The target is a Nudix hydrolase domain-containing protein from Actinomycetes: MSLFDDTVLVLKGYEDQEELREAYLGHLEAHPDGTWKSCHAGHITASALVVDPERGQVLLTLHKKLRMWLQMGGHCEPGDATLAAAALREATEESGIPGLTLLPGGPVRLDRHPIPAPCHWHFDVQYAVVAPPGAVHAISDESLDVRWFGYDEVADVADESVVRLLEATRSRL

The starting design is a 67-residue minibinder: RRPRTKEEQFYYDYWRKRLKFMLRNLKGIPGEEFDRLDRMIDQAYDNSSKALFEETYYIIVDLFEQQ

Co-folded model of the target and the binder:
Amino acid sequence: MSLFDDTVLVLKGYEDQEELREAYLGHLEAHPDGTWKSCHAGHITASALVVDPERGQVLLTLHKKLRMWLQMGGHCEPGDATLAAAALREATEESGIPGLTLLPGGPVRLDRHPIPAPCHWHFDVQYAVVAPPGAVHAISDESLDVRWFGYDEVADVADESVVRLLEATRSRL
Amino acid sequence: RRPRTKEEQFYYDYWRKRLKFMLRNLKGIPGEEFDRLDRMIDQAYDNSSKALFEETYYIIVDLFEQQ
């Protein structure tokens, strides 16, 4: 099964945000390369919120260009067998934490947003991953900083998109 | 003047917020340059100018890279 076919199945199984979900499916129907960065009309990205539920904390990354605290994620790569694997790979690479585990039940949220010219869209599919107890993170070359924030701190440092992702994640914990 | 579509309104609201946030995080620039960039963001929003948003975005990114 291709990454494209997996992504379609994931979206068909996602039971929330129906209008946005249909927009994702419609885009993939129109663009067979829609899981790849090369799709200039817009493309799927995979991201994950790294959570430590025992401490009530999430791990965020400070984006080099945006200078904003965000969940971890990025573009799919040819070696990604599933969208969930892409999200887990990105979270592992950006956090430096071994042994992250996907929260069961598929994506926790969808978020579509525009990116700088030419008018591209990221169709982000957002997962949650659980860090093992006592996890020690490392800063990757893709970010300026990586830090743990308490759940109540996230609204002070991140935008509404990250806050909504946290809310959706917590409801599944 | 023609009202924005829902998609257009989302695009302009999104980039106004994001560019304002990025500008506030920019350290050590002269007050006049801050004010000029702040006005460019408002002008891009008020005039529905994607080109001006993009120009402003790249100016701010370049200034970040100088820090």

The site takes in the target's Lys65 to Met68, a strand-and-loop stretch from Arg112 to Trp121, and an acidic patch at Asp159 and Glu160. The binder faces it with helices 1 and 3. Nothing here is measured: all structures and effects come from a structure prediction model. Each step edits the best design so far, called the reference, and is compared with it.

What happens when the binder takes F21L and V61W together?

Predicted binding is greatly reduced. In the reference, binder Phe21 rests on target Met68, while binder Val61 only grazes target Lys65. The variant cannot be placed reliably, so the fault could lie with the lost ring, the bulky tryptophan or both. Neither edit is kept.

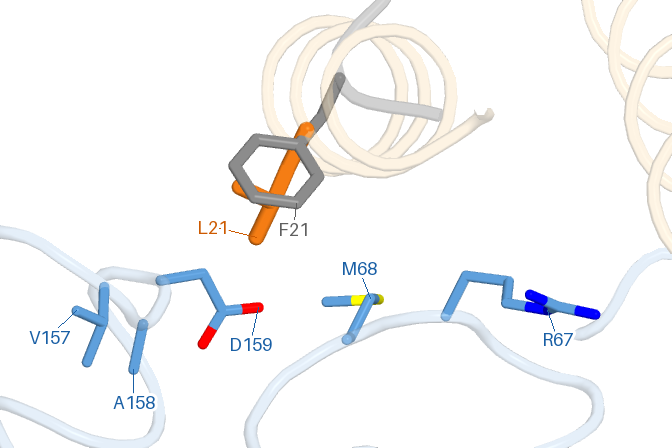
F21L near target Met68, Ala158 and Asp159, with the old side chain gray, the new one orange and target residues blue. Here and below, any dashes link polar atoms that lie close in one sampled model; the text counts only contacts that most of the models share.

How do E7K and Y57Q fare?

The pair is computed to be highly unfavorable and is dropped. Binder Glu7 forms a salt bridge with target Arg112, and binder Tyr57 lies against target Leu66 and Pro116. No dependable pose emerges for the variant, but lysine may repel the arginine, and polar glutamine probably suits that nonpolar patch poorly.

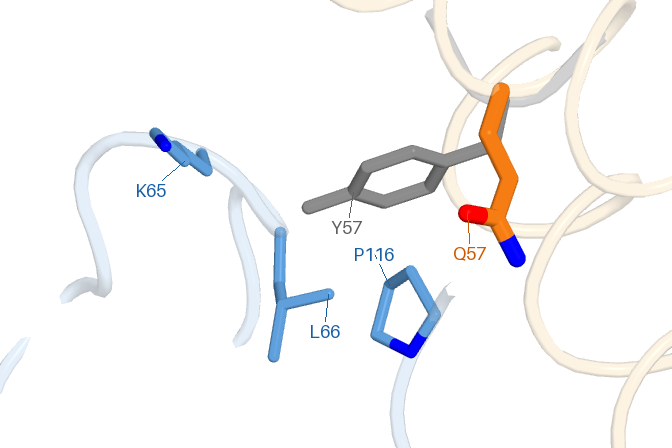
Y57Q, laid onto the earlier design's pose, beside target Lys65, Leu66 and Pro116.

What if Y57Q comes with K50R instead?

This too is expected to reduce affinity sharply, leaving the reference as it is. The variant's placement is again uncertain. Binder Lys50 has no lasting contact with the target and arginine preserves its charge, so suspicion falls on losing the Tyr57 ring, though Y57Q is not tested alone.

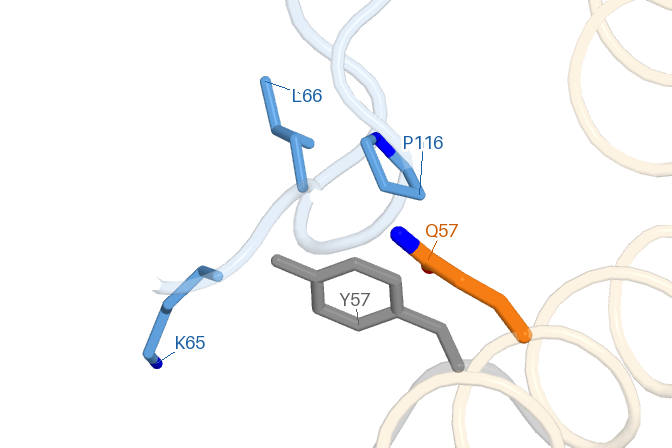
Y57Q with target Lys65, Leu66 and Pro116.

What does Y11M do on its own?

Predicted binding is improved, and the variant becomes the reference. Binder Tyr11, in helix 1, touches target Pro114 and Cys119; methionine retains only the proline. Elsewhere, binder Tyr58 now reaches target Pro116 and binder Phe64 reaches target Leu66. The slimmer, flexible side chain may let helix 3 settle closer.

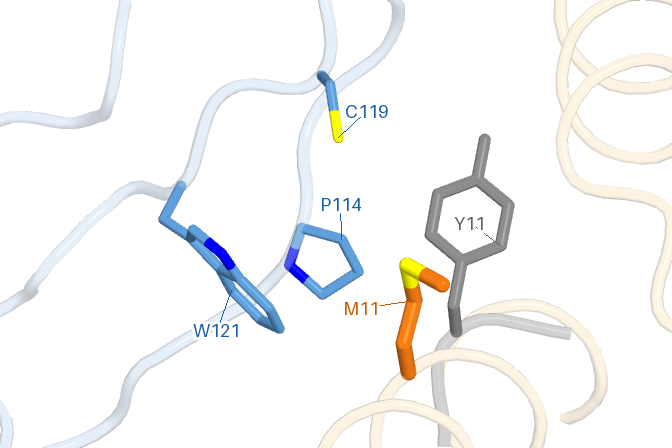
Y11M among target Pro114, Cys119 and Trp121.

What follows from M22I with E54P?

A large loss of affinity is expected, so both are discarded. Binder Met22 sits against target Leu66 and Met68, while binder Glu54 meets target Pro116 and Ala117, hydrogen-bonding to the alanine's backbone. The variant has no trustworthy pose. Proline could distort helix 3, and branched isoleucine may lack methionine's reach.

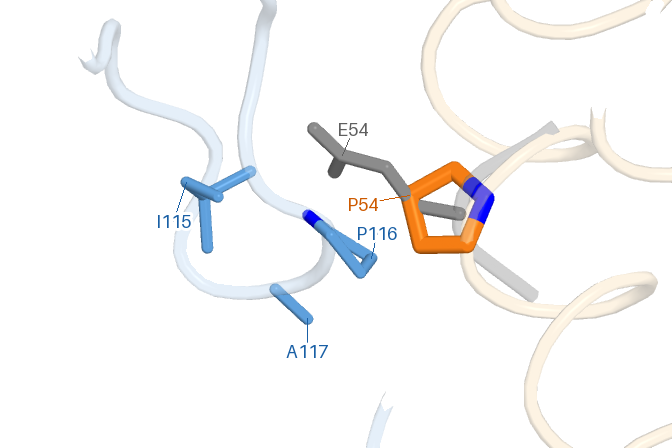
E54P next to target Ile115, Pro116 and Ala117.

How does the design respond to Y57F and F64L?

The combination is computed to be unfavorable and is not adopted. Binder Phe57 covers target Leu66 and Pro116 as tyrosine does. Binder Leu64 keeps the packing and backbone hydrogen bond with target Arg67 but loses target Leu66, and binder Glu54 stops packing against target Ala117. The smaller side chain at 64 seems the likelier cause.

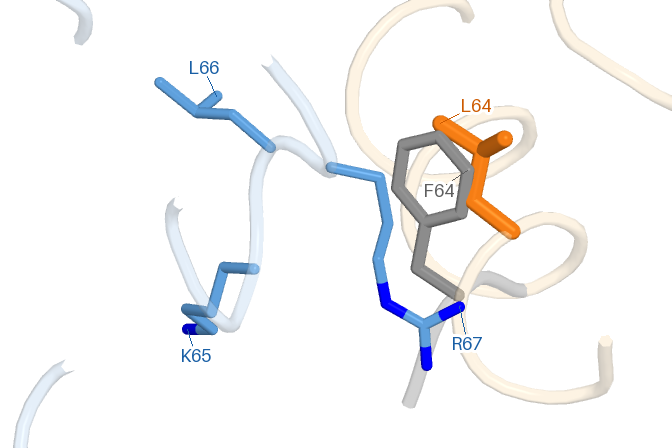
F64L alongside target Lys65, Leu66 and Arg67.

And Y57F together with M11E?

This step is expected to enhance affinity, and both edits enter the reference. Where binder Met11 touches only target Pro114, Glu11 also meets target His120 and Trp121 and hydrogen-bonds to the histidine. Binder Phe57 keeps the tyrosine's contacts, though binder Glu54 again loses its packing on target Ala117. The glutamate's wider contacts may explain the gain, but the edits are not separated.

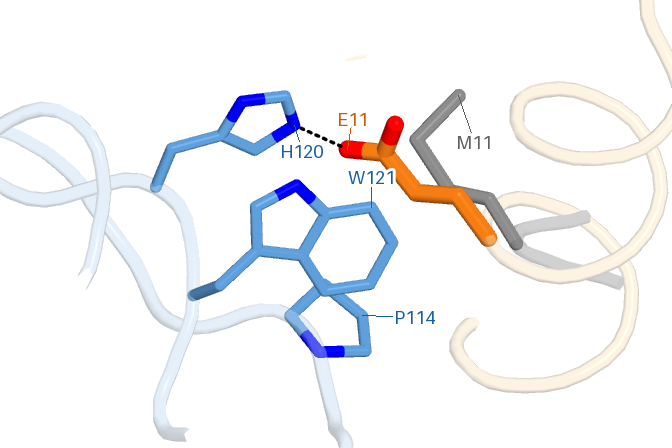
M11E with target Pro114, His120 and Trp121.

What is the effect of F57T?

Predicted binding falls steeply, and Phe57 stays. This binder ring spans target Leu66 and Pro116, whereas the threonine variant finds no convincing position. A short, partly polar side chain probably cannot cover the patch, which agrees with both Y57Q steps.

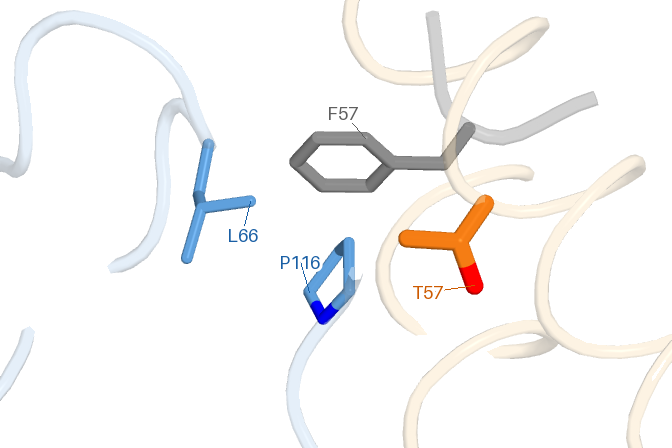
F57T opposite target Leu66 and Pro116.

Where do E11A and Y14F leave the design?

Predicted binding is essentially unchanged, and the reference stands. Binder Ala11 keeps target Pro114 but gives up His120 and Trp121, while binder Phe14 lies on target His113 and Pro114 just as tyrosine does. Unless the edits offset each other, neither the glutamate's hydrogen bond nor the tyrosine's hydroxyl appears essential.

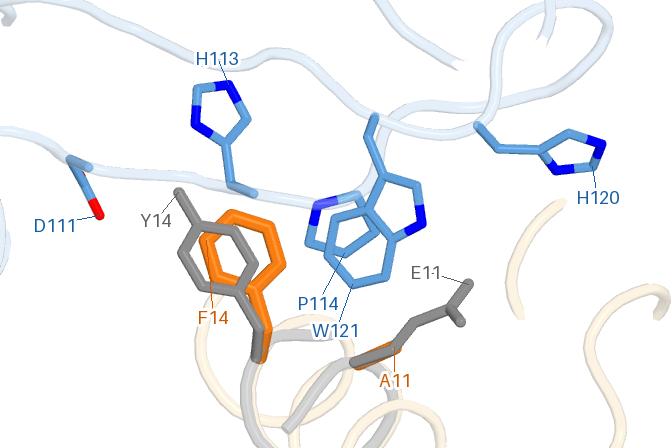
Y14F and E11A near target His113, Pro114, His120 and Trp121.

What comes of F21N?

It is computed to be strongly unfavorable and is set aside. Binder Phe21 contacts target Met68, Ala158 and Asp159, but asparagine reaches only the methionine. Binder Glu11 also loses its hydrogen bond to target His120, and binder Met22 parts from target Met68. A broad ring here may steady the wider interface.

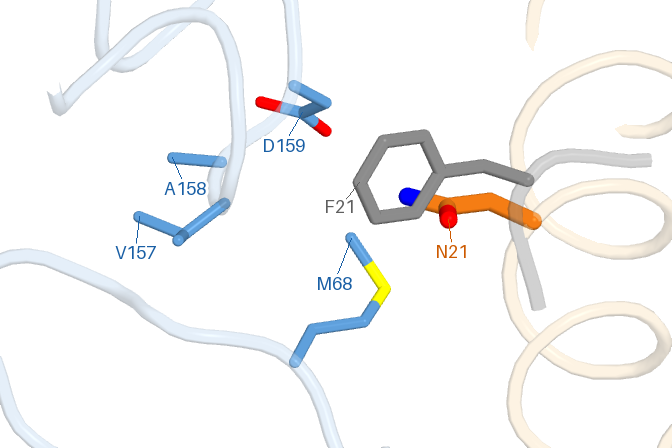
F21N amid target Met68, Val157, Ala158 and Asp159.

How do K17R and R18E compare with the reference?

They are expected to reduce affinity greatly, and neither is retained. Binder residue 17 pairs with target Glu160 as either lysine or arginine. Binder Arg18, however, leans on target Met68 and forms a salt bridge with target Asp159, whereas Glu18 puts a negative charge beside that aspartate. Repulsion is the probable cause. Binder Asn25 also loses its hydrogen bond to the backbone of target Arg67, and binder Glu54 its packing on target Pro116.

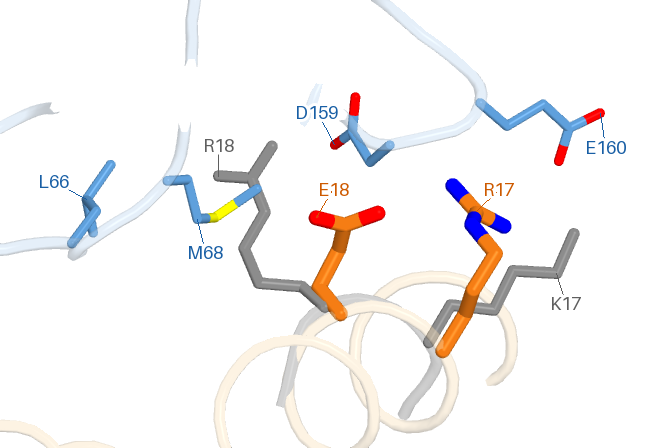
R18E and K17R facing target Met68, Asp159 and Glu160.

What about E7V combined with Y14W?

Predicted binding is improved, making this the reference. Binder Val7 gives up the salt bridge to target Arg112 but stays against target Trp121. Binder Trp14 has the same partners as tyrosine, target His113 and Pro114. The contacts alone do not explain the gain; the larger ring may cover its partners more fully, or valine may suit its aromatic neighbor.

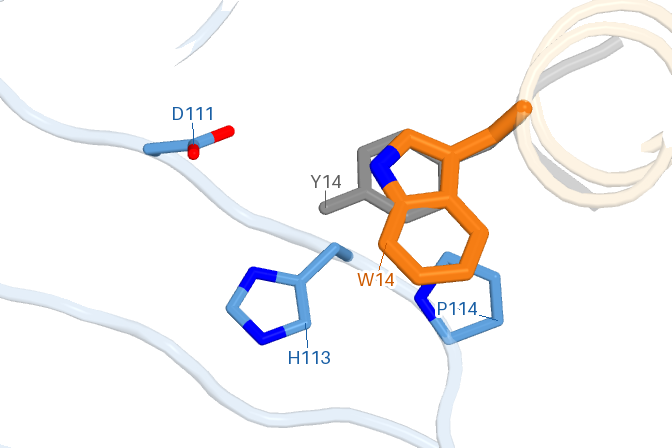
Y14W beside target Asp111, His113 and Pro114.

What results from F64D and E65G?

The computed effect is very unfavorable, and the edits are left behind. Binder Phe64 nestles against target Leu66 and Arg67, with a backbone hydrogen bond to the arginine, which binder Glu65 merely brushes. The variant's pose is too uncertain to interpret. Aspartate removes nonpolar surface and glycine may loosen the end of helix 3, so either could contribute.

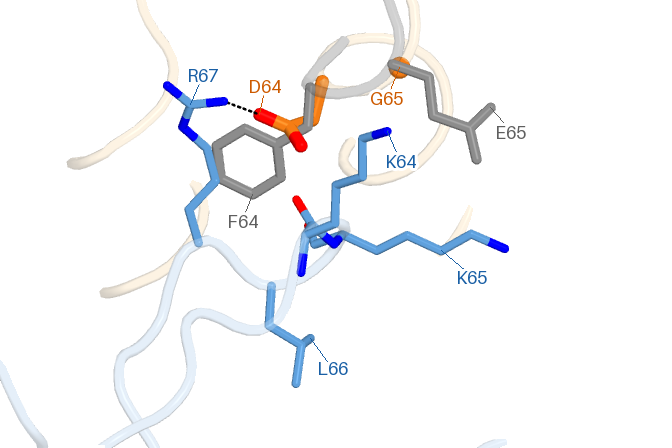
F64D and E65G by target Lys65, Leu66 and Arg67.

How does E54S turn out?

It is expected to reduce affinity, so Glu54 remains. The binder's glutamate lies along target Pro116 and hydrogen-bonds to the backbone of target Ala117. Serine loses that bond and scarcely reaches the proline, suggesting that it is too short.

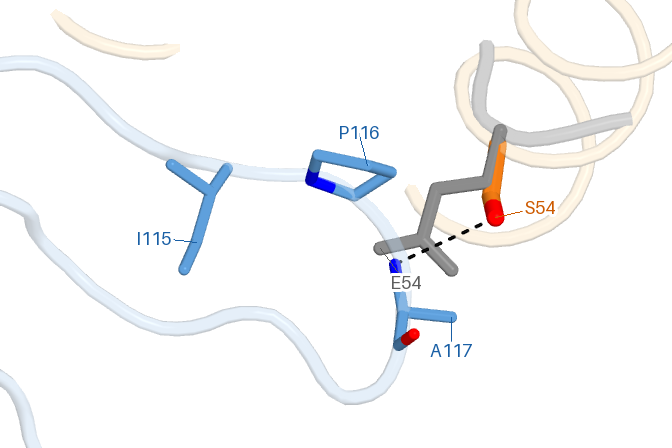
E54S near target Ile115, Pro116 and Ala117.

What does W15F change?

Predicted binding is much reduced, and the edit is rejected. Binder Trp15 stretches across target Pro114, Ile115 and Pro116, while phenylalanine meets only Pro114. The hydrogen bond from binder Glu11 to target His120 also disappears. This stretch seems to need the full breadth of tryptophan's fused rings.

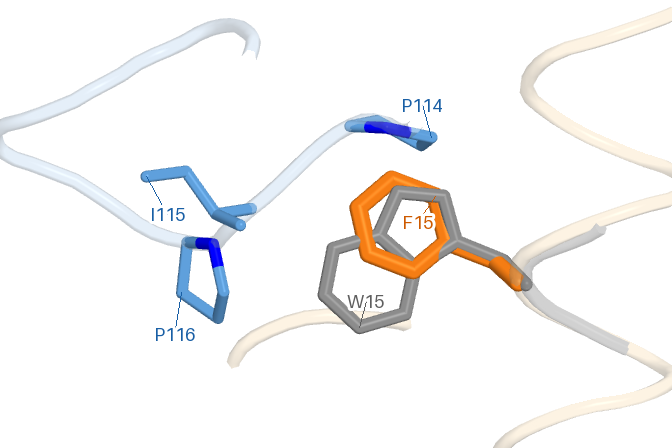
W15F with target Pro114, Ile115 and Pro116.

What happens with E11A and F21H?

Together they are computed to be unfavorable, and the reference holds. Binder Ala11 still touches target Pro114 and Trp121 but cannot hydrogen-bond to target His120. Binder His21 keeps the phenylalanine's partners, target Met68, Ala158 and Asp159. Since E11A is tolerated alongside Y14F, histidine's greater polarity is a plausible cause, though this step does not isolate it.

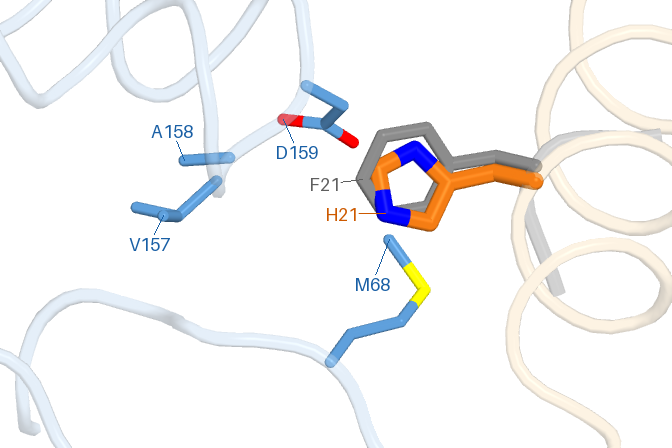
F21H among target Met68, Val157, Ala158 and Asp159.

Which design ranks highest overall?

It carries E7V, Y11E (by way of methionine), Y14W and Y57F. Its predicted binding is greatly improved over the start, and its interface is modelled with confidence.

Its sequence is: RRPRTKVEQFEYDWWRKRLKFMLRNLKGIPGEEFDRLDRMIDQAYDNSSKALFEETFYIIVDLFEQQ

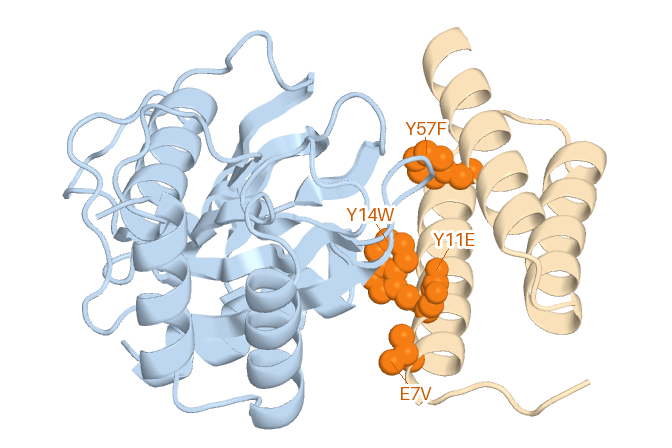
The whole final complex, with the target pale blue, the binder pale orange and side chains that differ from the start as orange spheres.

What does this target want from a binder?

The predictions favor broad aromatic side chains over its nonpolar patches. In helix 1, binder Trp14 and Trp15 cover target His113 to Pro116, and binder Phe21, with Met22 beside it, covers target Met68. In helix 3, binder Phe57 bridges target Leu66 and Pro116, where tyrosine also serves, and binder Phe64 rests on target Leu66 and Arg67.

Around these, the predictions favor positive charges at binder positions 17 and 18, facing target Glu160 and Asp159, and a glutamate at 54 to reach the backbone of target Ala117. Binder positions 7 and 11 appear more forgiving, with valine and glutamate in the top design. The modelled results argue against smaller or more polar residues at binder positions 15, 21, 57 and 64, an acid at 18, and probably proline or glycine in helix 3.